# Nanobody design against an Arsenophonus ProQ/FINO family protein

Target sequence: LESPKPLKVGIGKDIRKMIAEKGLDIPNSQISTGLMAYTQTEAYQKSLVEFSSRFNLDGLVDGEVTDKQRERAKKKLDELQASK

Starting nanobody, numbered sequentially along the chain: QVQLVESGGGSVQAGGSLRLSCAASGRVSGILLMAWFRQAPGKERENVAVIFEFIGFTYYAESVKGRFTISRDNAKNTVYLQMNSLKPEDTAVYYCAAIDFGPYRSSKRNNFDYWGQGTQVTVSS

Structure prediction before any mutation:
């Protein structure tokens, strides 16, 4: 809960399904915007460098962080640190 | 197994502010999201605000948007509801609720896995 872990590719669909199942009336666009903002954080990008696995809403391994994705995350982290 | 305990309720005059707290204990690493609900006498319980624990995403019911703010203190495993510009129609019992993050998350519709006991908020004109 405290440190991010990489999320399953396509987890936005799972979140929207769970939100609807629980009776919450949250617009899909707000869910997408929030997820996009979260995944662009320094903390999340660090998780893409640190982990080889992705995790679904059940906390289970569901996918991988590829080498290309990890390299992209490293570049983004460098950019974020340079702008400080 | 997660326990949720609300606090910070009370009586205020219209226009006033209160901050509610929801302290989580037990297996707190298993919480996916937390929410505040409220129920006024004779009315159905309604969602007021939602925060996703990992995503930091927040959502507000239209009736409270711009007046209420949900936030989280990770170090204390506590979620807050800052309620400003309170109106008499905000009078209700406020409940904290959470959805489990894990393989045994309940599939029951329109229900959360954990609920607090509730805290009364009364706004007088």
């Amino acid at each position: 809960l405290e440190s991010p872990k990489p999320l399953k590719v396509g987890i936005g669909k799972d979140i929207r399904k769970m939100i609807a199942e629980k009776g919450l009336d949250i617009p899909n666009s707000q869910i997408s915007t929030g997820l996009m903002a979260y995944t662009q954080t320094e903390a999340y990008q660090k998780s893409l460098v640190e982990f080889s696995s992705r995790f679904n809403l059940d906390g289970l391994v569901d996918g991988e962080v590829t080498d290309k994705q990890r390299e992209r995350a490293k570049k983004k982290l460098d950019e974020l640190q340079a702008s400080k | 197994q997660v326990q949720l305990v609300e606090s910070g309720g009370g009586s205020v005059q219209a226009g006033g502010s209160l901050r509610l707290s929801c302290a989580a204990s037990g297996r707190v690493s298993g919480i996916l999201l937390m929410a505040w609900f409220r129920q006024a006498p004779g009315k159905e319980r309604e969602n007021v605000a939602v925060i996703f624990e990992f995503i930091g995403f927040t959502y507000y019911a239209e009736s409270v948007k711009g007046r209420f703010t949900i936030s989280r203190d990770n170090a204390k495993n506590t979620v807050y509801l800052q309620m400003n510009s309170l109106k008499p129609e905000d009078t209700a019992v406020y409940y904290c609720a959470a959805i489990d993050f894990g393989p045994y998350r309940s599939s029951k519709r329109n229900n959360f896995d954990y609920w607090g006991q509730g805290t009364q908020v009364t706004v007088s004109s």

None of these binders has been made or assayed, so all structures and binding effects are predictions.

## CDR2 and the far end of CDR3

The first variant models I55S, which appears to leave binding about the same. In the binder's CDR2, Ile55 rests against target Tyr38, and serine keeps that contact, suggesting that a large hydrophobic side chain is not essential here. The starting design remains the current lead.

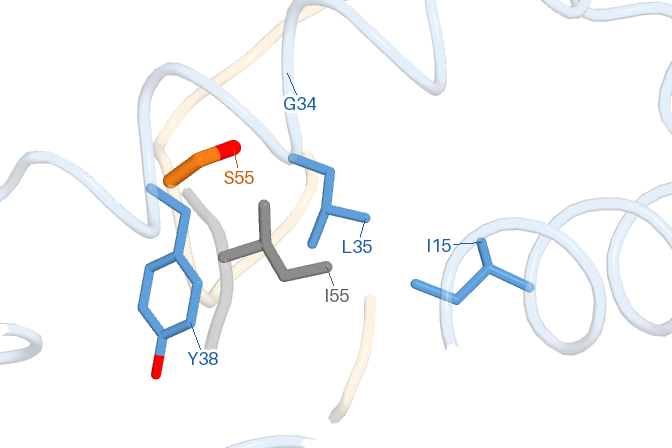
I55S beside target Leu35 and Tyr38, with the old side chain in gray, the new one in orange and target residues in blue. Only one of the repeated predictions is pictured each time, with dashes for its possible hydrogen bonds; the description keeps to bonds found in a majority of the models.

For this binder, S107G with F112P is predicted to hinder binding, and the pair is dropped. In CDR3, Ser107 has no stable target contact, while Phe112 lies against target Lys22 and Leu24. The variant cannot be placed reliably on the target. Losing the aromatic ring or changing the loop's backbone preferences could each be responsible.

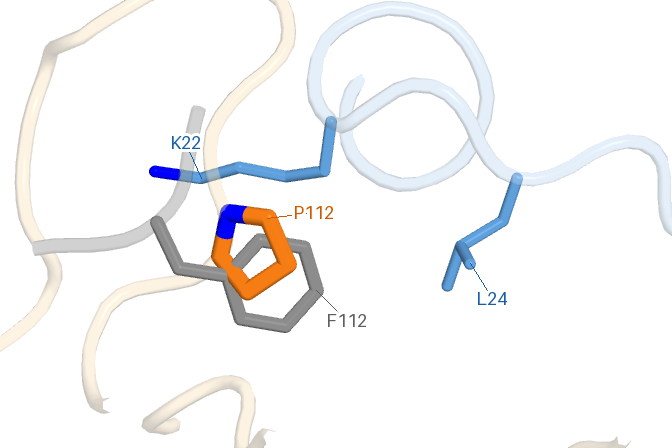
F112P with target Lys22 and Leu24.

Following F52L, predicted binding is enhanced, and this variant becomes the current lead. Phe52 in CDR2 touches target Ile15, Met18 and Ile19, whereas leucine keeps only Ile15. However, binder Leu33 now reaches target Leu24, and binder Phe54 reaches target Ile15 and Leu57. The smaller side chain may let its neighbors settle onto this hydrophobic surface.

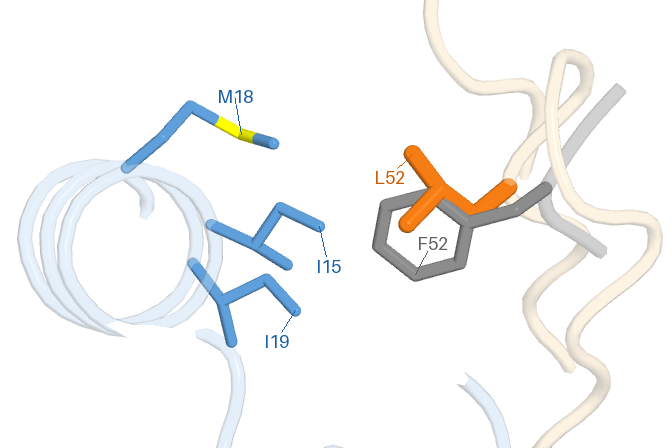
F52L with target Ile15, Met18 and Ile19.

## CDR3 near target Lys22 and Asp58

The binding outlook for K108G is likely strongly negative, so the lead stands. Binder Lys108 makes a backbone hydrogen bond to target Lys22, while glycine only grazes target Glu21 and Lys22. Since glycine has the same backbone groups, the loss may reflect a more flexible loop.

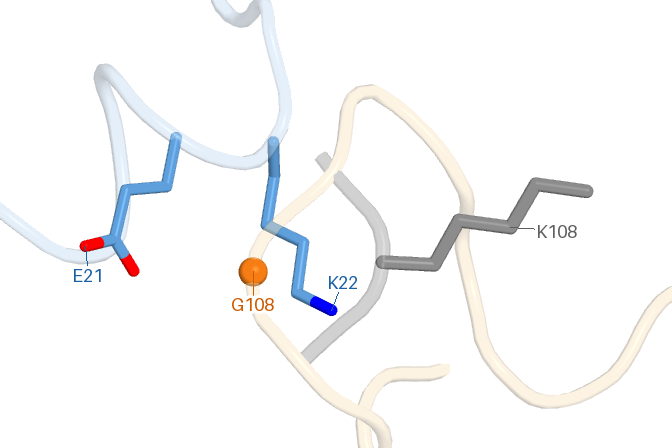
K108G with target Glu21 and Lys22, the earlier binder overlaid on the new pose.

When I99T and R105S are applied, binding should weaken, and neither is kept. Threonine preserves binder Ile99's contact with target Lys22 and adds a hydrogen bond to it. Serine, short and uncharged, loses the salt bridge from binder Arg105 to target Asp58. That loss plausibly outweighs the gain, although the substitutions are not modeled separately.

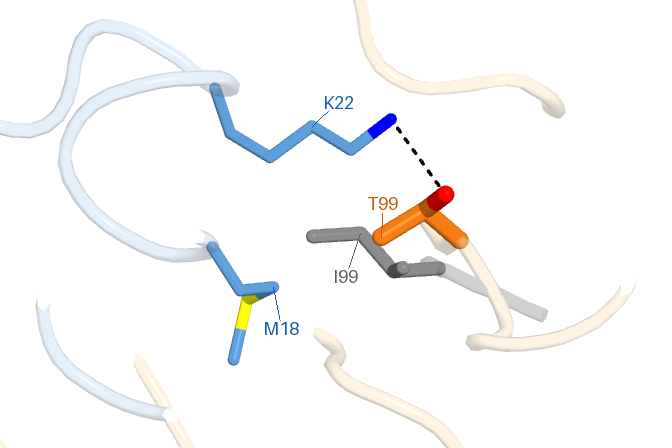
I99T with target Met18 and Lys22.

Modeled next is N110Y, which appears to impair binding and is set aside. Binder Asn110 hydrogen-bonds to the backbone of target Glu21 and Gly23. Tyrosine simply leans on Gly23, with both bonds gone. This exposed stretch of backbone seems better served by a small polar partner.

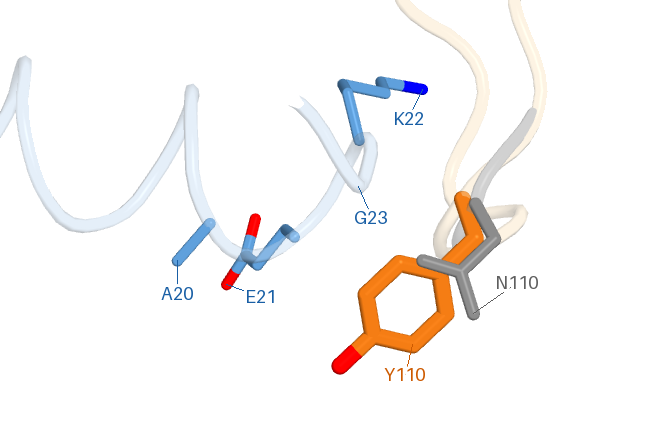
N110Y with target Ala20, Glu21, Lys22 and Gly23.

For this binder, F101Y is predicted to be roughly binding-neutral, leaving the lead unchanged. Binder Phe101 lies along target Leu57, Asp58 and Gly59. Tyrosine retains Leu57 and Gly59, and its hydroxyl finds no hydrogen-bond partner on the target.

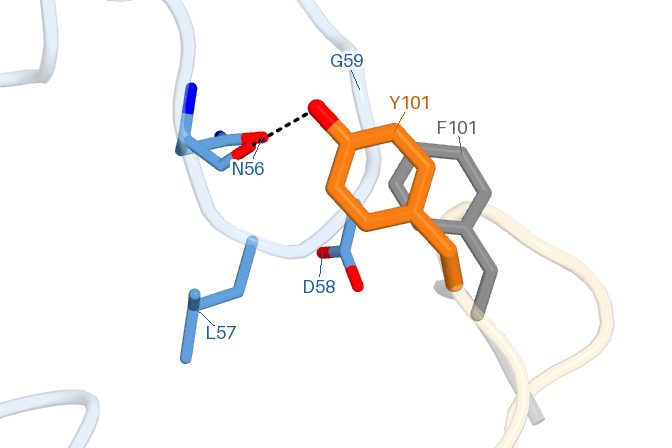
F101Y with target Leu57, Asp58 and Gly59.

## CDR1 and the neighboring loops

Following L32S, predicted binding is reduced, and the substitution is discarded. Leu32 in CDR1 covers target Met18, while serine makes no lasting contact. Binder Phe101 picks up Met18, but binder Phe54 loses target Ile15. The methionine probably benefits from a nonpolar neighbor long enough to reach it.

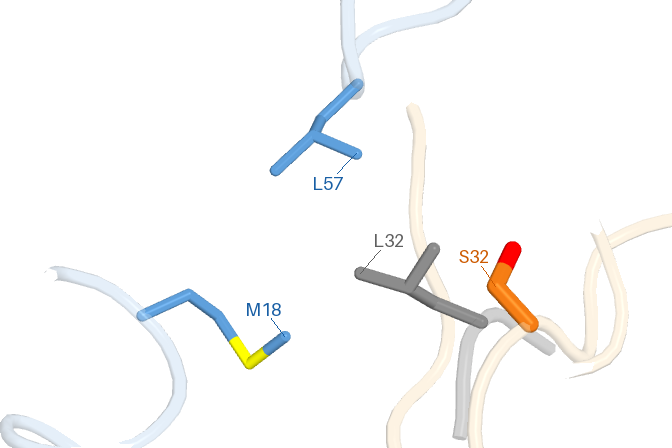
L32S with target Met18 and Leu57.

The binding outlook for S106F is likely negative, so the lead keeps its serine. Ser106 in CDR3 makes a backbone hydrogen bond to target Lys22, and phenylalanine has no consistent contact. Binder Asp113 gains a salt bridge to Lys22, but binder Phe54 and Ile55 lose target Ile15 and Leu35, respectively. The ring seems to disturb the fit without finding a surface to cover.

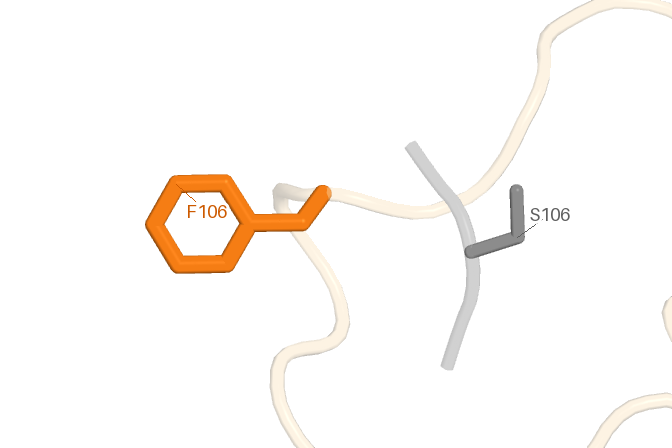
S106F, with the earlier binder overlaid on the new pose and no target residue close enough to draw.

When L33H is applied, binding should weaken sharply, and the lead is retained. Leu33 in CDR1 spans target Met18 and Leu24. With histidine, no dependable binding pose emerges. A rigid, polar ring is probably a poor match for these nonpolar side chains.

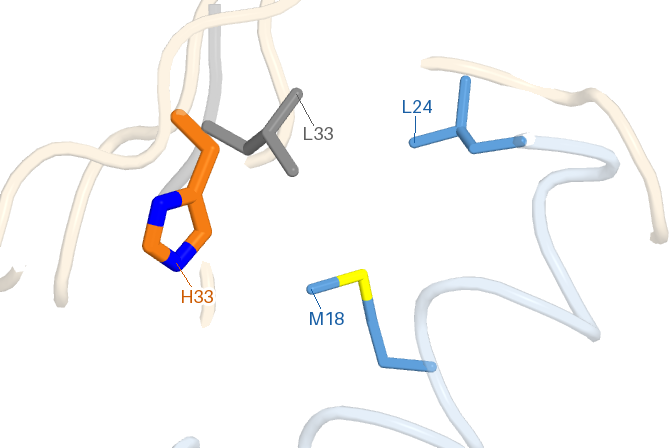
L33H with target Met18 and Leu24.

## CDR2 and CDR3 across the helical face

This variant models V50H with I55G, which appears to impair binding severely and is not kept. Binder Val50 sits against target Leu24 and Ile26, and binder Ile55 against target Leu35 and Tyr38. The resulting complex is too uncertain to read. Serine's tolerance at 55 casts suspicion on the bulkier, polar His50, but glycine could also loosen CDR2.

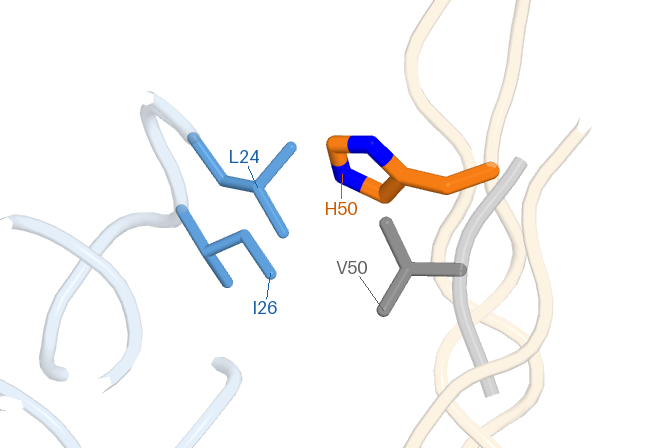
V50H with target Leu24 and Ile26.

For this binder, I55L with P103K is predicted to hinder binding greatly, and both are dropped. Leucine would preserve the nonpolar character facing target Leu35 and Tyr38, and binder Pro103 only brushes target Asp58. The variant has no reliable placement, which these contacts do not explain. Proline may help hold CDR3 in shape.

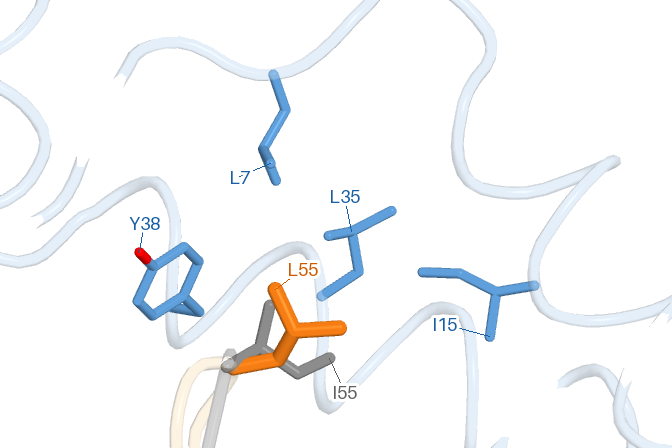
I55L with target Leu7, Ile15, Leu35 and Tyr38, the variant overlaid on the earlier design's pose.

Following F101K and S106R, predicted binding is enhanced, and the pair joins F52L in the current lead. Binder Lys101 only skims target Leu57 and Asp58, where phenylalanine made fuller contact. Binder Arg106 lacks serine's backbone bond to target Lys22 and has no stable partner. Binder Asp113 gains a salt bridge to Lys22, but it also does so with S106F, so this cannot be the whole explanation. Added positive charge might complement target Asp58 and Glu21, though neither substitution can be credited alone.

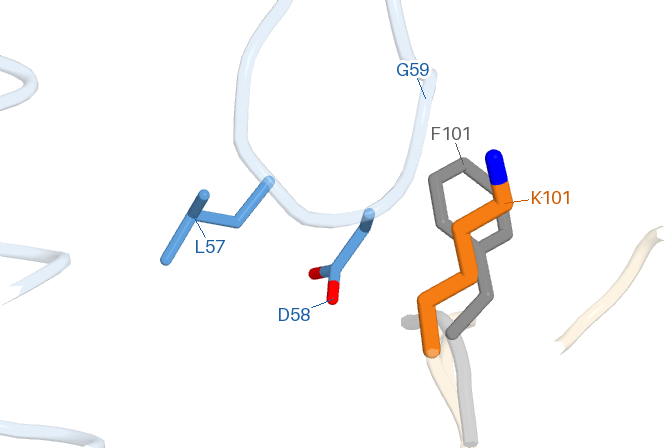
F101K with target Leu57, Asp58 and Gly59.

The binding outlook for V50L is likely strongly negative, and the lead keeps valine. Although larger, leucine makes only glancing contact with target Leu24 and Ile26, which binder Val50 covers well. Binder Phe54, Ile55 and Phe57 also lose target Ile15, Leu35 and Ile26, respectively, while some contacts form elsewhere. The site seems to need a compact side chain, consistent with the variant containing V50H.

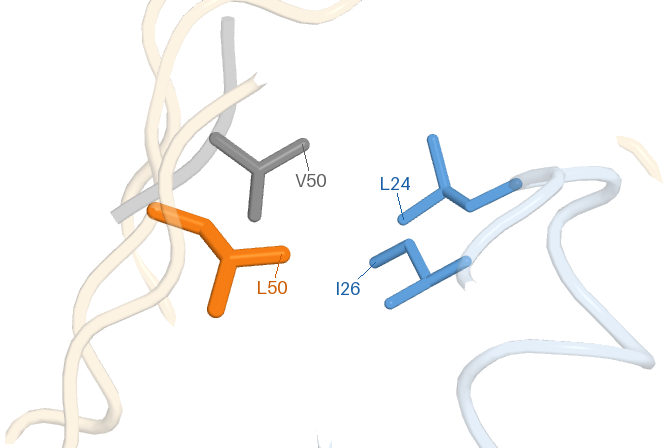
V50L with target Leu24 and Ile26.

When L32F and L52F are applied, binding should weaken considerably, so both leucines stay. Binder Phe32 adds target Leu57 to its Met18 contact, and binder Phe52 adds target Met18 to Ile15. Yet binder Phe54 loses Ile15, binder Arg105 loses its salt bridge to target Asp58, and binder Asn110 loses its backbone bond to target Glu21. The rings may crowd the interface, in line with the earlier preference for leucine at 52.

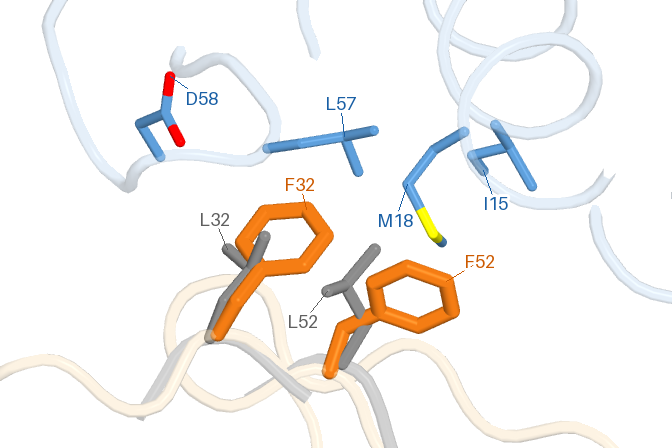
L32F and L52F with target Ile15, Met18, Leu57 and Asp58, the earlier binder overlaid on the new pose.

## The CDR3 backbone and the edges of CDR2

Modeled here is K108G on the lead carrying Lys101 and Arg106, and it appears to impair binding severely. Binder Lys108 is only marginally in contact with target Lys22 in this lead, as is the glycine. Nevertheless, the pose shifts, breaking the Arg105 salt bridge to target Asp58 and the Asn110 backbone bond to target Glu21. Lysine stays, and both K108G variants suggest that it supports the loop's shape.

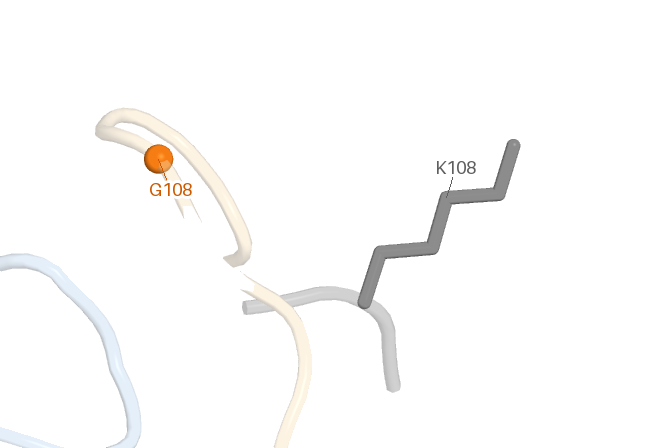
K108G, with the earlier binder overlaid on the new pose and no target residue near enough to show.

For this binder, Y59R with G102H is predicted to hinder binding heavily, and neither is carried forward. Tyr59 in CDR2 hydrogen-bonds to the backbone of target Asp25 and rests on target Ile26 and Pro27. Gly102 in CDR3 lightly touches target Asp58. The variant yields no trustworthy pose. Arginine may be a poor replacement for the flat ring, or histidine may not fit where glycine does.

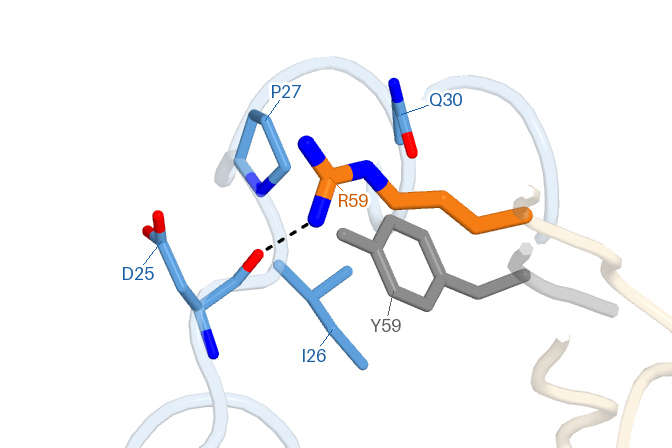
Y59R with target Asp25, Ile26, Pro27 and Gln30.

Following F54L, predicted binding is enhanced, and this variant becomes the current lead. Binder Phe54 touches target Leu7, Ile15 and Leu57 and makes a backbone hydrogen bond to target Tyr38. Leucine keeps only Leu7 and the hydrogen bond. Elsewhere, binder Tyr59 gains target Gln30, binder Ile99 gains target Met18, and binder Phe112 gains target Lys22. As at 52, less bulk may let the surrounding residues seat better.

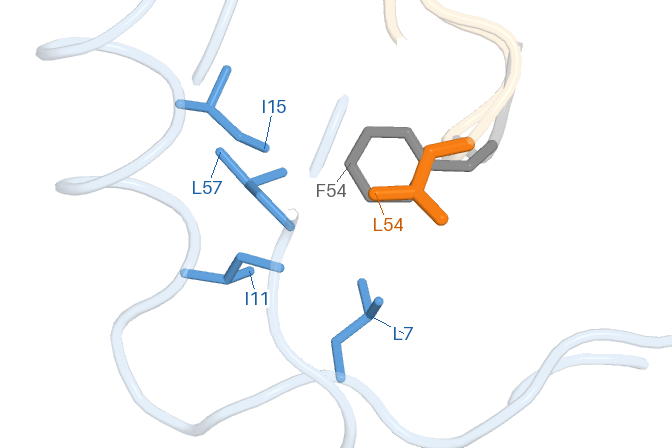
F54L with target Leu7, Ile11, Ile15 and Leu57.

## The complete interface

The best design carries F52L, F54L, F101K and S106R. It has a confidently modeled interface and is predicted to bind far better than the starting nanobody.

Final sequence: QVQLVESGGGSVQAGGSLRLSCAASGRVSGILLMAWFRQAPGKERENVAVILELIGFTYYAESVKGRFTISRDNAKNTVYLQMNSLKPEDTAVYYCAAIDKGPYRRSKRNNFDYWGQGTQVTVSS

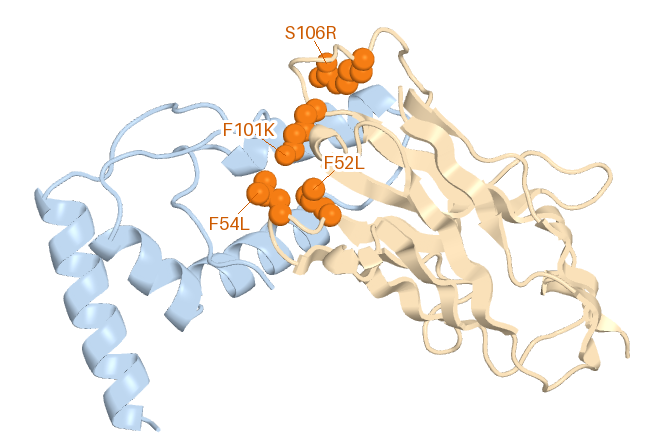
The final complex, with the target in pale blue, the binder in pale orange and the side chains that differ from the start as orange spheres.

The predictions favor modestly sized aliphatic side chains on the target's hydrophobic face. Binder Leu32 and Leu33 cover target Met18, Val50 fits target Leu24 and Ile26, and Leu52 and Leu54 meet target Ile15 and Leu7. Aromatics remain at binder Phe57 and Tyr59, around target Ile26 and Gln30, and at Phe112, against target Lys22 and Leu24. Binder position 55 tolerates serine.

In CDR3, the models favor a loop that preserves backbone hydrogen bonds from Lys108, Asn110 and Asn111 to target Glu21 and Lys22, with binder Asp113 pairing with Lys22. Binder Gly102 bonds to target Asp58 through its backbone, and Lys101 and Arg106 are favored as a pair.

The predictions argue against polar residues at binder positions 32 and 33, extra bulk at 50, phenylalanine at 52, 54 or 106, glycine at 108 and tyrosine at 110. On this target, a side chain's fit with its neighbors appears to matter more than how much surface it touches.